# Side-chain substitutions in a minibinder against YjgA

A binder at this site on YjgA, a ribosome biogenesis factor from Gammaproteobacteria, faced a mixed surface. Nonpolar patches lay among lysines and acidic residues, so covering them meant accommodating nearby charges and a polar loop. All structures and binding effects described here were computed, and none was measured.

Target sequence: MNDPYDLDQNPSEQANQSANTDDVRSKTQIKNELKEITEFGVELASMGLSIIKKLPLDEEIVEAFEEIDTVKGNEAKKRHFKRIGKLLRERELDDVRIALERIKLGKPLSTSAEPSLRDLWFDKLINQNENPEAFISAFPNSDRQKLRQLIRNAKKDPSKHAGKLKQYISSVQ

Starting binder, with 82 residues and three helices: SFFLSEEEVKDFKSYLDNFFDYFKDEIKKDDFDINDLRGFFRFLEYLEEEASKKDADDNFKELYKFAKSQFRLMIRLFLDDD

Every substitution was made in the binder, on the best design so far, and each mutant was compared with that design.

## Phenylalanines 12 and 41 to tyrosine, asparagine 18 to aspartate

Computed binding went up, and all three substitutions were kept. In the binder's second helix, Tyr41 lay against target Ser46 and Met47, as phenylalanine had. In the first helix, position 12 lost its contact with target Leu117, while position 18 had no lasting contact before or after. The pose shifted, and binder Glu49 left target Leu109. These contacts did not explain the gain, and no single substitution could be credited.

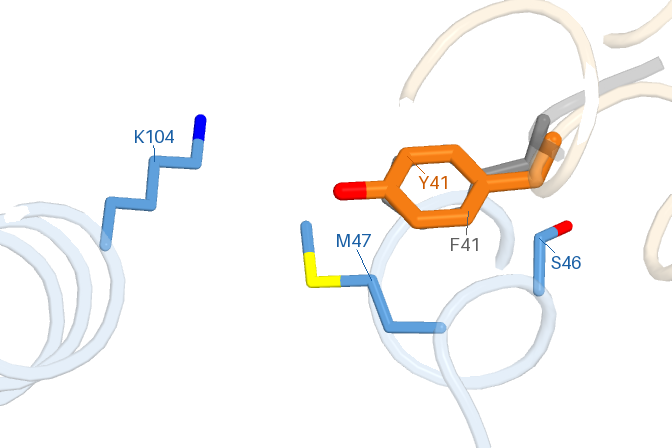
Phenylalanine 41 to tyrosine beside target Ser46, Met47 and Lys104, with the old side chain gray, the new one orange and target residues blue. Throughout, dashed lines are the polar contacts of just the one model drawn; some don't hold up in repeat predictions, and the text doesn't count them.

## Aspartate 81 to serine

This mutant was predicted to bind more tightly and was carried forward. Near the binder's C-terminus, Asp81 had formed a salt bridge with target Lys82. Serine instead hydrogen-bonded to target Lys78 through both backbone and side chain. As the pose adjusted, binder Phe78 lost its backbone bond to that lysine, and binder Asp80 paired with target Lys35. A small, neutral hydroxyl may have suited a tail that also lay near acidic target residues.

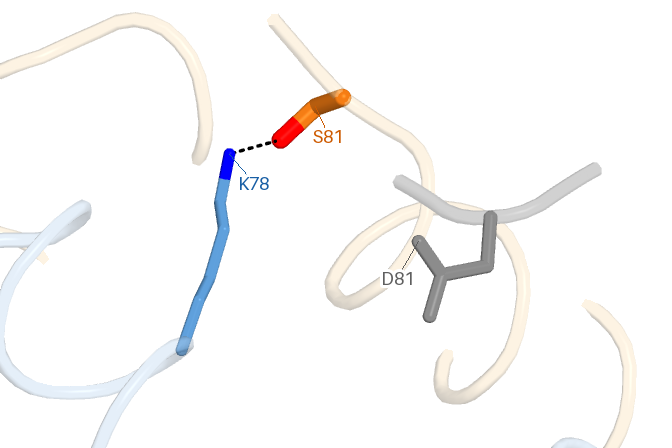
Aspartate 81 to serine near target Lys78, with the old binder laid onto the new pose.

## Phenylalanine 71 to histidine

By the model, the mutant was far less likely to bind, and it was discarded. Phe71, in the third helix, had rested against target Ser46. With histidine, no reliable pose emerged. The smaller, more polar ring probably made a poor replacement for hydrophobic packing.

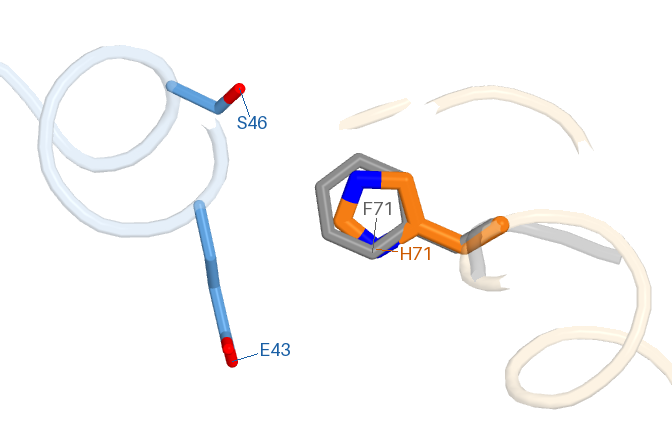
Phenylalanine 71 to histidine near target Glu43 and Ser46, with the mutant laid onto the earlier pose.

## Arginine 42 to glutamate

Computed binding fell sharply, so arginine stayed. Neither side chain held a persistent target contact from this second-helix position, although the pose moved. Direct contacts thus offered no explanation. The reversed charge might have been repelled by nearby target Glu114 or disturbed the binder itself.

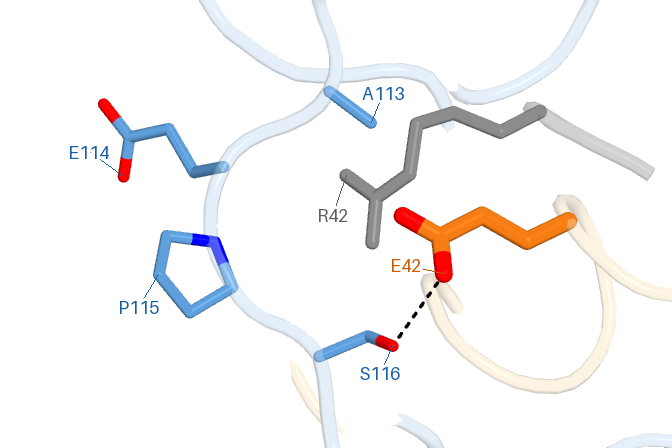
Arginine 42 to glutamate near target Ala113, Glu114, Pro115 and Ser116.

## Aspartate 30 to serine

The mutant ranked much worse and was dropped. Asp30, in the loop after the binder's first helix, had shared a backbone-to-backbone hydrogen bond with target Asn74. Serine has the same backbone groups, yet the complex could no longer be placed with confidence. Aspartate side chains often stabilize turns, so this one may have held the loop in shape.

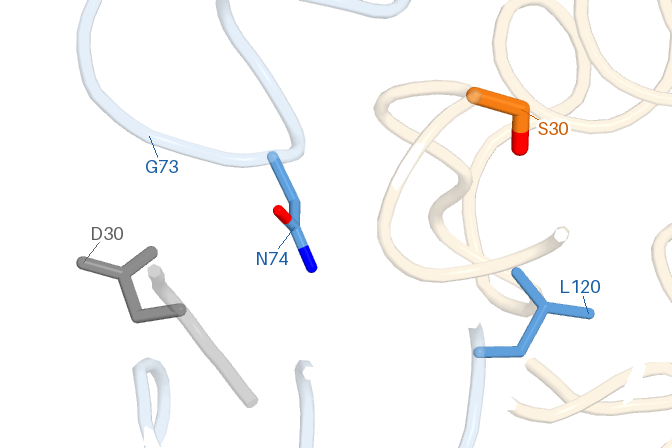
Aspartate 30 to serine near target Gly73 and Asn74, with the mutant laid onto the earlier pose.

## Leucine 37 to isoleucine, tyrosine 46 to aspartate, arginine 76 to glutamine

Predicted binding was much weaker, and none of these was retained. In the second helix, position 37 still only grazed target Val42 and Ser46, and position 46 had no stable target contact either way. In the third, Gln76 still touched target Glu39 but could not reproduce arginine's salt bridge. The pose also shifted. Losing the charge pair was one plausible cause, though it was not tested alone.

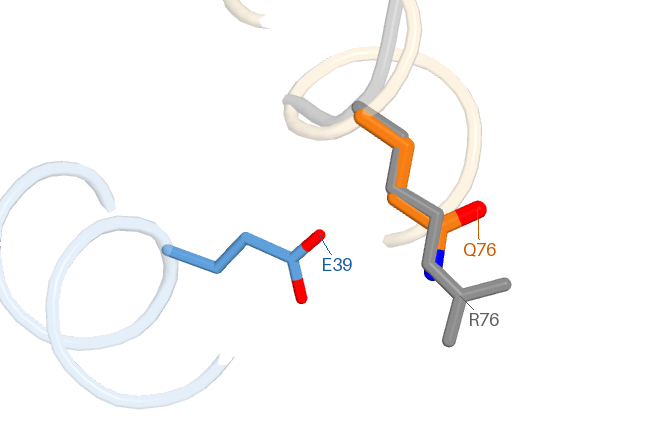
Arginine 76 to glutamine beside target Glu39.

## Phenylalanine 32 to leucine

The model judged this mutant more likely to bind, making it the best design so far. Phe32 had hydrogen-bonded to target Asn74 through its backbone. Leu32 kept that bond and added a backbone bond to target Lys77, while binder Asp31 settled against target Gly73 in a shifted pose. The smaller side chain probably helped indirectly, by letting the loop sit better.

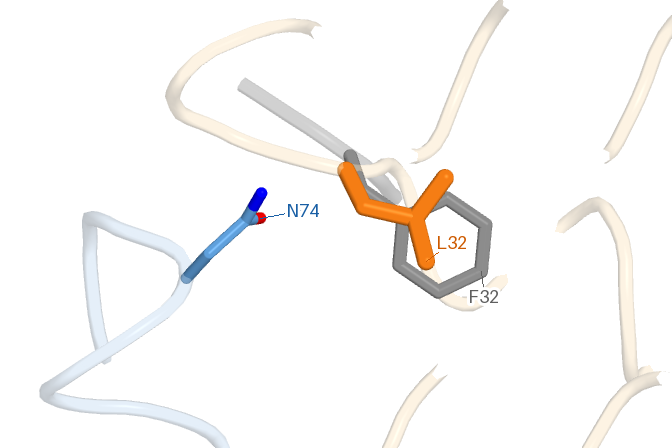
Phenylalanine 32 to leucine near target Asn74.

## Tyrosine 15 to lysine

Computed binding was essentially unchanged, and tyrosine was retained. From the first helix, Tyr15 had packed against target Leu117 and Phe139. Lysine kept neither contact, and binder Phe78 lost touch with target Lys77. This packing apparently contributed little.

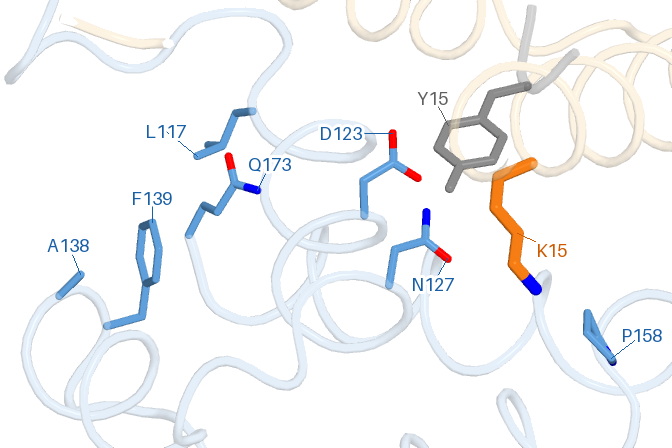
Tyrosine 15 to lysine, with target residues including Leu117, Ala138 and Phe139.

## Aspartate 30 to phenylalanine

This mutant ranked far worse and was set aside. The aspartate's backbone had bonded to target Asn74, but phenylalanine gave no dependable pose. Since a small polar residue and a large aromatic one had both fared badly, the loop seemed to need something particular to aspartate, perhaps its carboxylate.

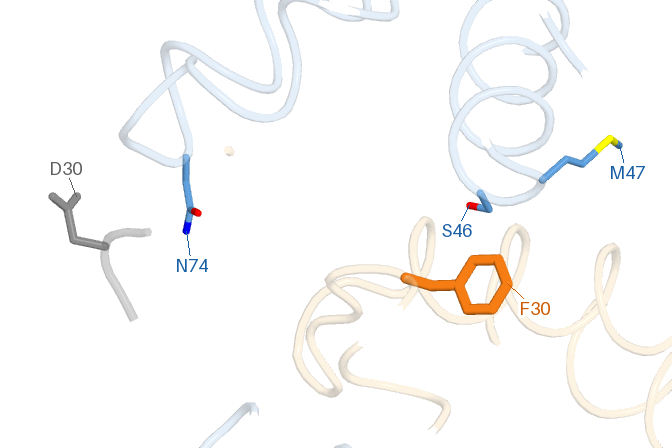
Aspartate 30 to phenylalanine, with target Ser46, Met47 and Asn74 and the mutant laid onto the earlier pose.

## Aspartate 31 to valine, phenylalanine 40 to tryptophan, leucine 79 to phenylalanine

Computed binding dropped steeply, and the set was rejected. Asp31 had touched target Lys72, hydrogen-bonded to the Gly73 backbone and formed a salt bridge with Lys77. Valine merely brushed target Asn74. Binder residues 29, 30 and 32 lost their backbone bonds to that asparagine, although Asp30 found other contacts with it.

Trp40 lost a faint contact with target Leu120. In the third helix, Phe79 kept target Thr38 and Val42 but traded Glu39 for Lys78 and Phe81. The disrupted loop was a likely cause, but the three effects could not be separated.

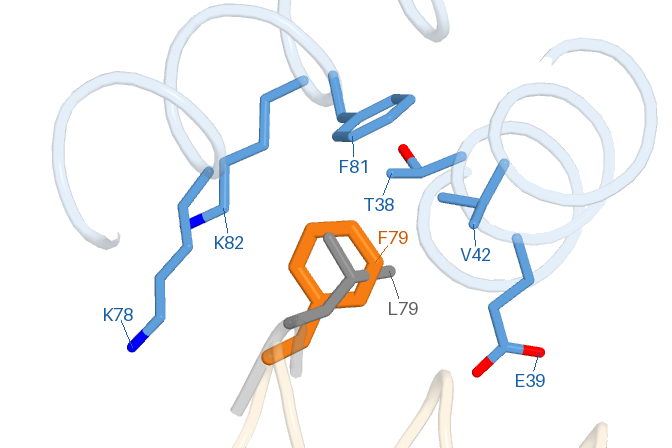
Leucine 79 to phenylalanine among target Thr38, Glu39, Val42, Lys78, Phe81 and Lys82.

## Tyrosine 15 to phenylalanine, aspartate 18 to methionine, glutamate 49 to aspartate

The mutant was predicted to bind far more weakly and was not kept. Position 15 left target Leu117 and Phe139, and position 18 left target Ala138. The shorter Asp49 lacked glutamate's hydrogen bond to the target Ser110 backbone. In the altered pose, binder Phe78 reached target Val42, but binder residues 27, 29 and 30 lost their backbone bonds to target Asn74. The damage may therefore have spread beyond the substituted sites.

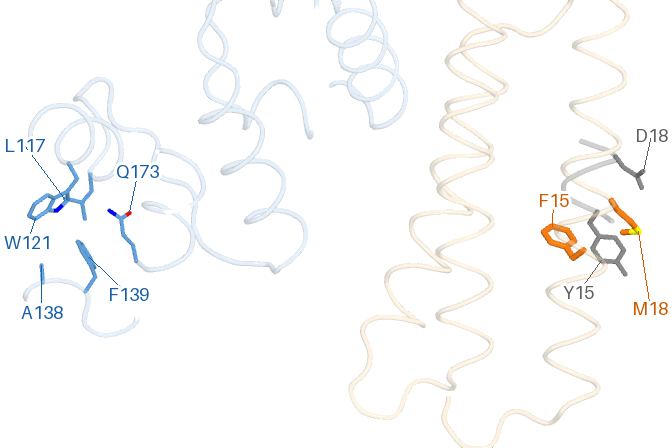
Tyrosine 15 to phenylalanine and aspartate 18 to methionine, with target Leu117, Trp121, Ala138 and Phe139.

## Phenylalanine 19 to valine, phenylalanine 40 to tryptophan, glutamate 45 to aspartate

This combination ranked worse and was discarded. Phe19 had packed against target Leu120, whereas the smaller valine only skimmed target Ala138. Trp40 again had no lasting contact, and Asp45 preserved the salt bridge with target Lys107. As the pose moved, binder Tyr22 met target Ser137 and Pro140, and binder Asp30 met Gly73. These gains apparently did not offset losses that included hydrogen bonds from binder residues 29 to 31 to target Gly73 and Asn74.

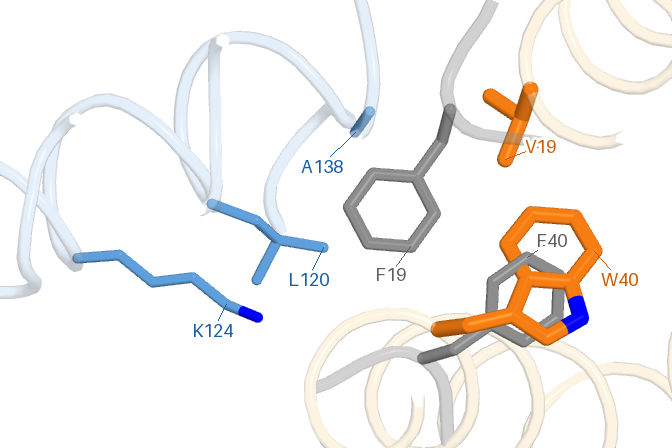
Phenylalanine 19 to valine and phenylalanine 40 to tryptophan, with target Leu120, Lys124 and Ala138.

## Tyrosine 15 to phenylalanine

The mutant ranked about level, so tyrosine remained. Phe15 kept target Leu117 and exchanged Phe139 for Trp121, while binder Phe78 lost target Lys77. The hydroxyl seemed dispensable, and this substitution alone could not explain the triple mutant's decline.

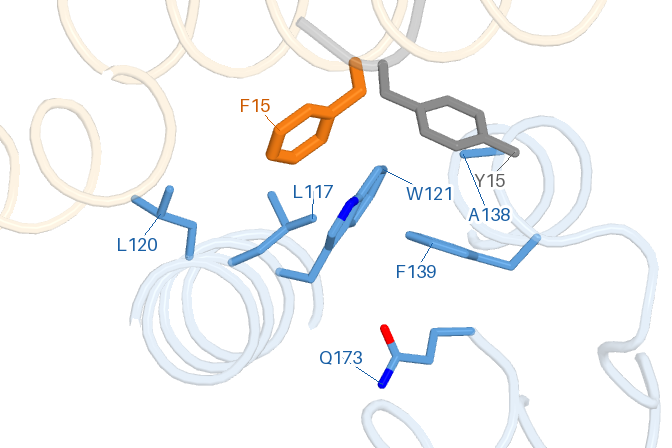
Tyrosine 15 to phenylalanine, with target residues including Leu117, Trp121 and Phe139.

## Aspartate 82 to tyrosine

Computed binding went down, and aspartate stayed. The binder's last residue had hardly reached target Glu75 and Lys78, and tyrosine packed against both. However, binder Ile27 lost its backbone bond to target Asn74, and binder Asp31 lost its bond and packing with target Gly73. The tail's new contacts seemed to come at the loop's expense.

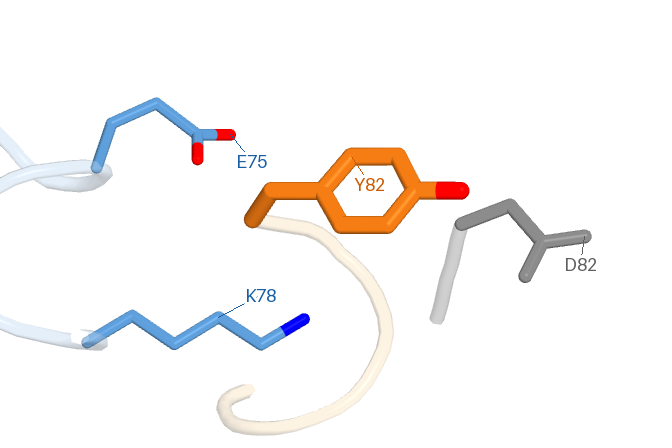
Aspartate 82 to tyrosine near target Glu75 and Lys78, with the old binder laid onto the new pose.

## Aspartate 80 to tryptophan

Predicted binding held about steady, and the substitution was not adopted. At the end of the third helix, Asp80 had formed a salt bridge with target Lys35. In a shifted pose, tryptophan lay against target Lys35, Thr38, Glu39 and Lys82 and hydrogen-bonded to Glu39. Broader packing may have roughly balanced the lost charge pair.

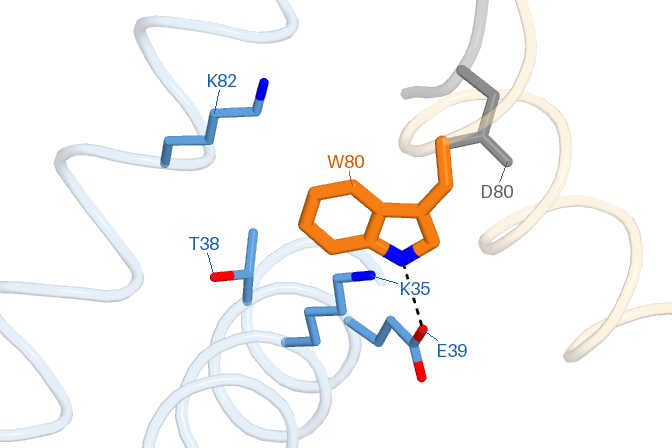
Aspartate 80 to tryptophan among target Lys35, Thr38, Glu39 and Lys82.

## The resulting design

The best design overall carried Tyr12, Asp18, Leu32, Tyr41 and Ser81. It ranked far better than the start, with a confidently predicted interface.

Final sequence: SFFLSEEEVKDYKSYLDDFFDYFKDEIKKDDLDINDLRGFYRFLEYLEEEASKKDADDNFKELYKFAKSQFRLMIRLFLDSD

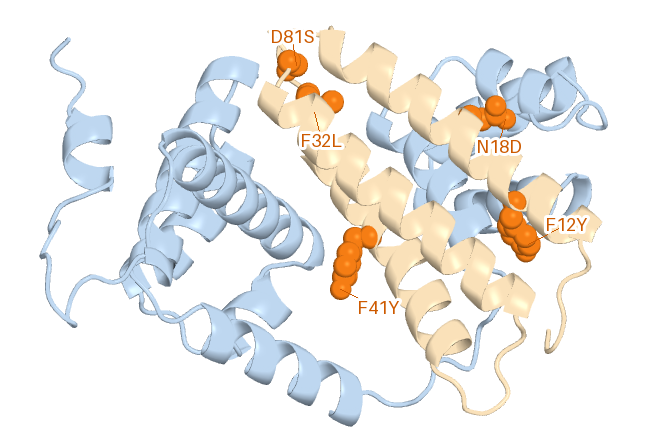
The final complex, with the target pale blue, the binder pale orange and side chains that differ from the start as orange spheres.

## What the predictions favored

The predictions favored a binder loop, spanning residues 27 to 32, that offered backbone hydrogen bonds to target Asn74. They preferred aspartate at 30 and leucine over phenylalanine at 32, with Asp31 paired to target Lys77. In the tail, they favored a small hydroxyl at 81 beside target Lys78.

Binder Phe71 and Tyr41 covered the target around Ser46, while Ile75 and Leu79 covered Val42. Binder Arg38 and Arg76 paired with target Asp69 and Glu39, and binder Glu45 and Glu48 with target Lys107 and Lys104. Of these eight positions, only 71 was tested alone. Positions 15 and 80 tolerated quite different side chains.

The results argued against histidine at 71, glutamate at 42, serine or phenylalanine at 30 and tyrosine at 82. Added contacts did not raise computed binding in any mutant that lost backbone bonds to target Asn74.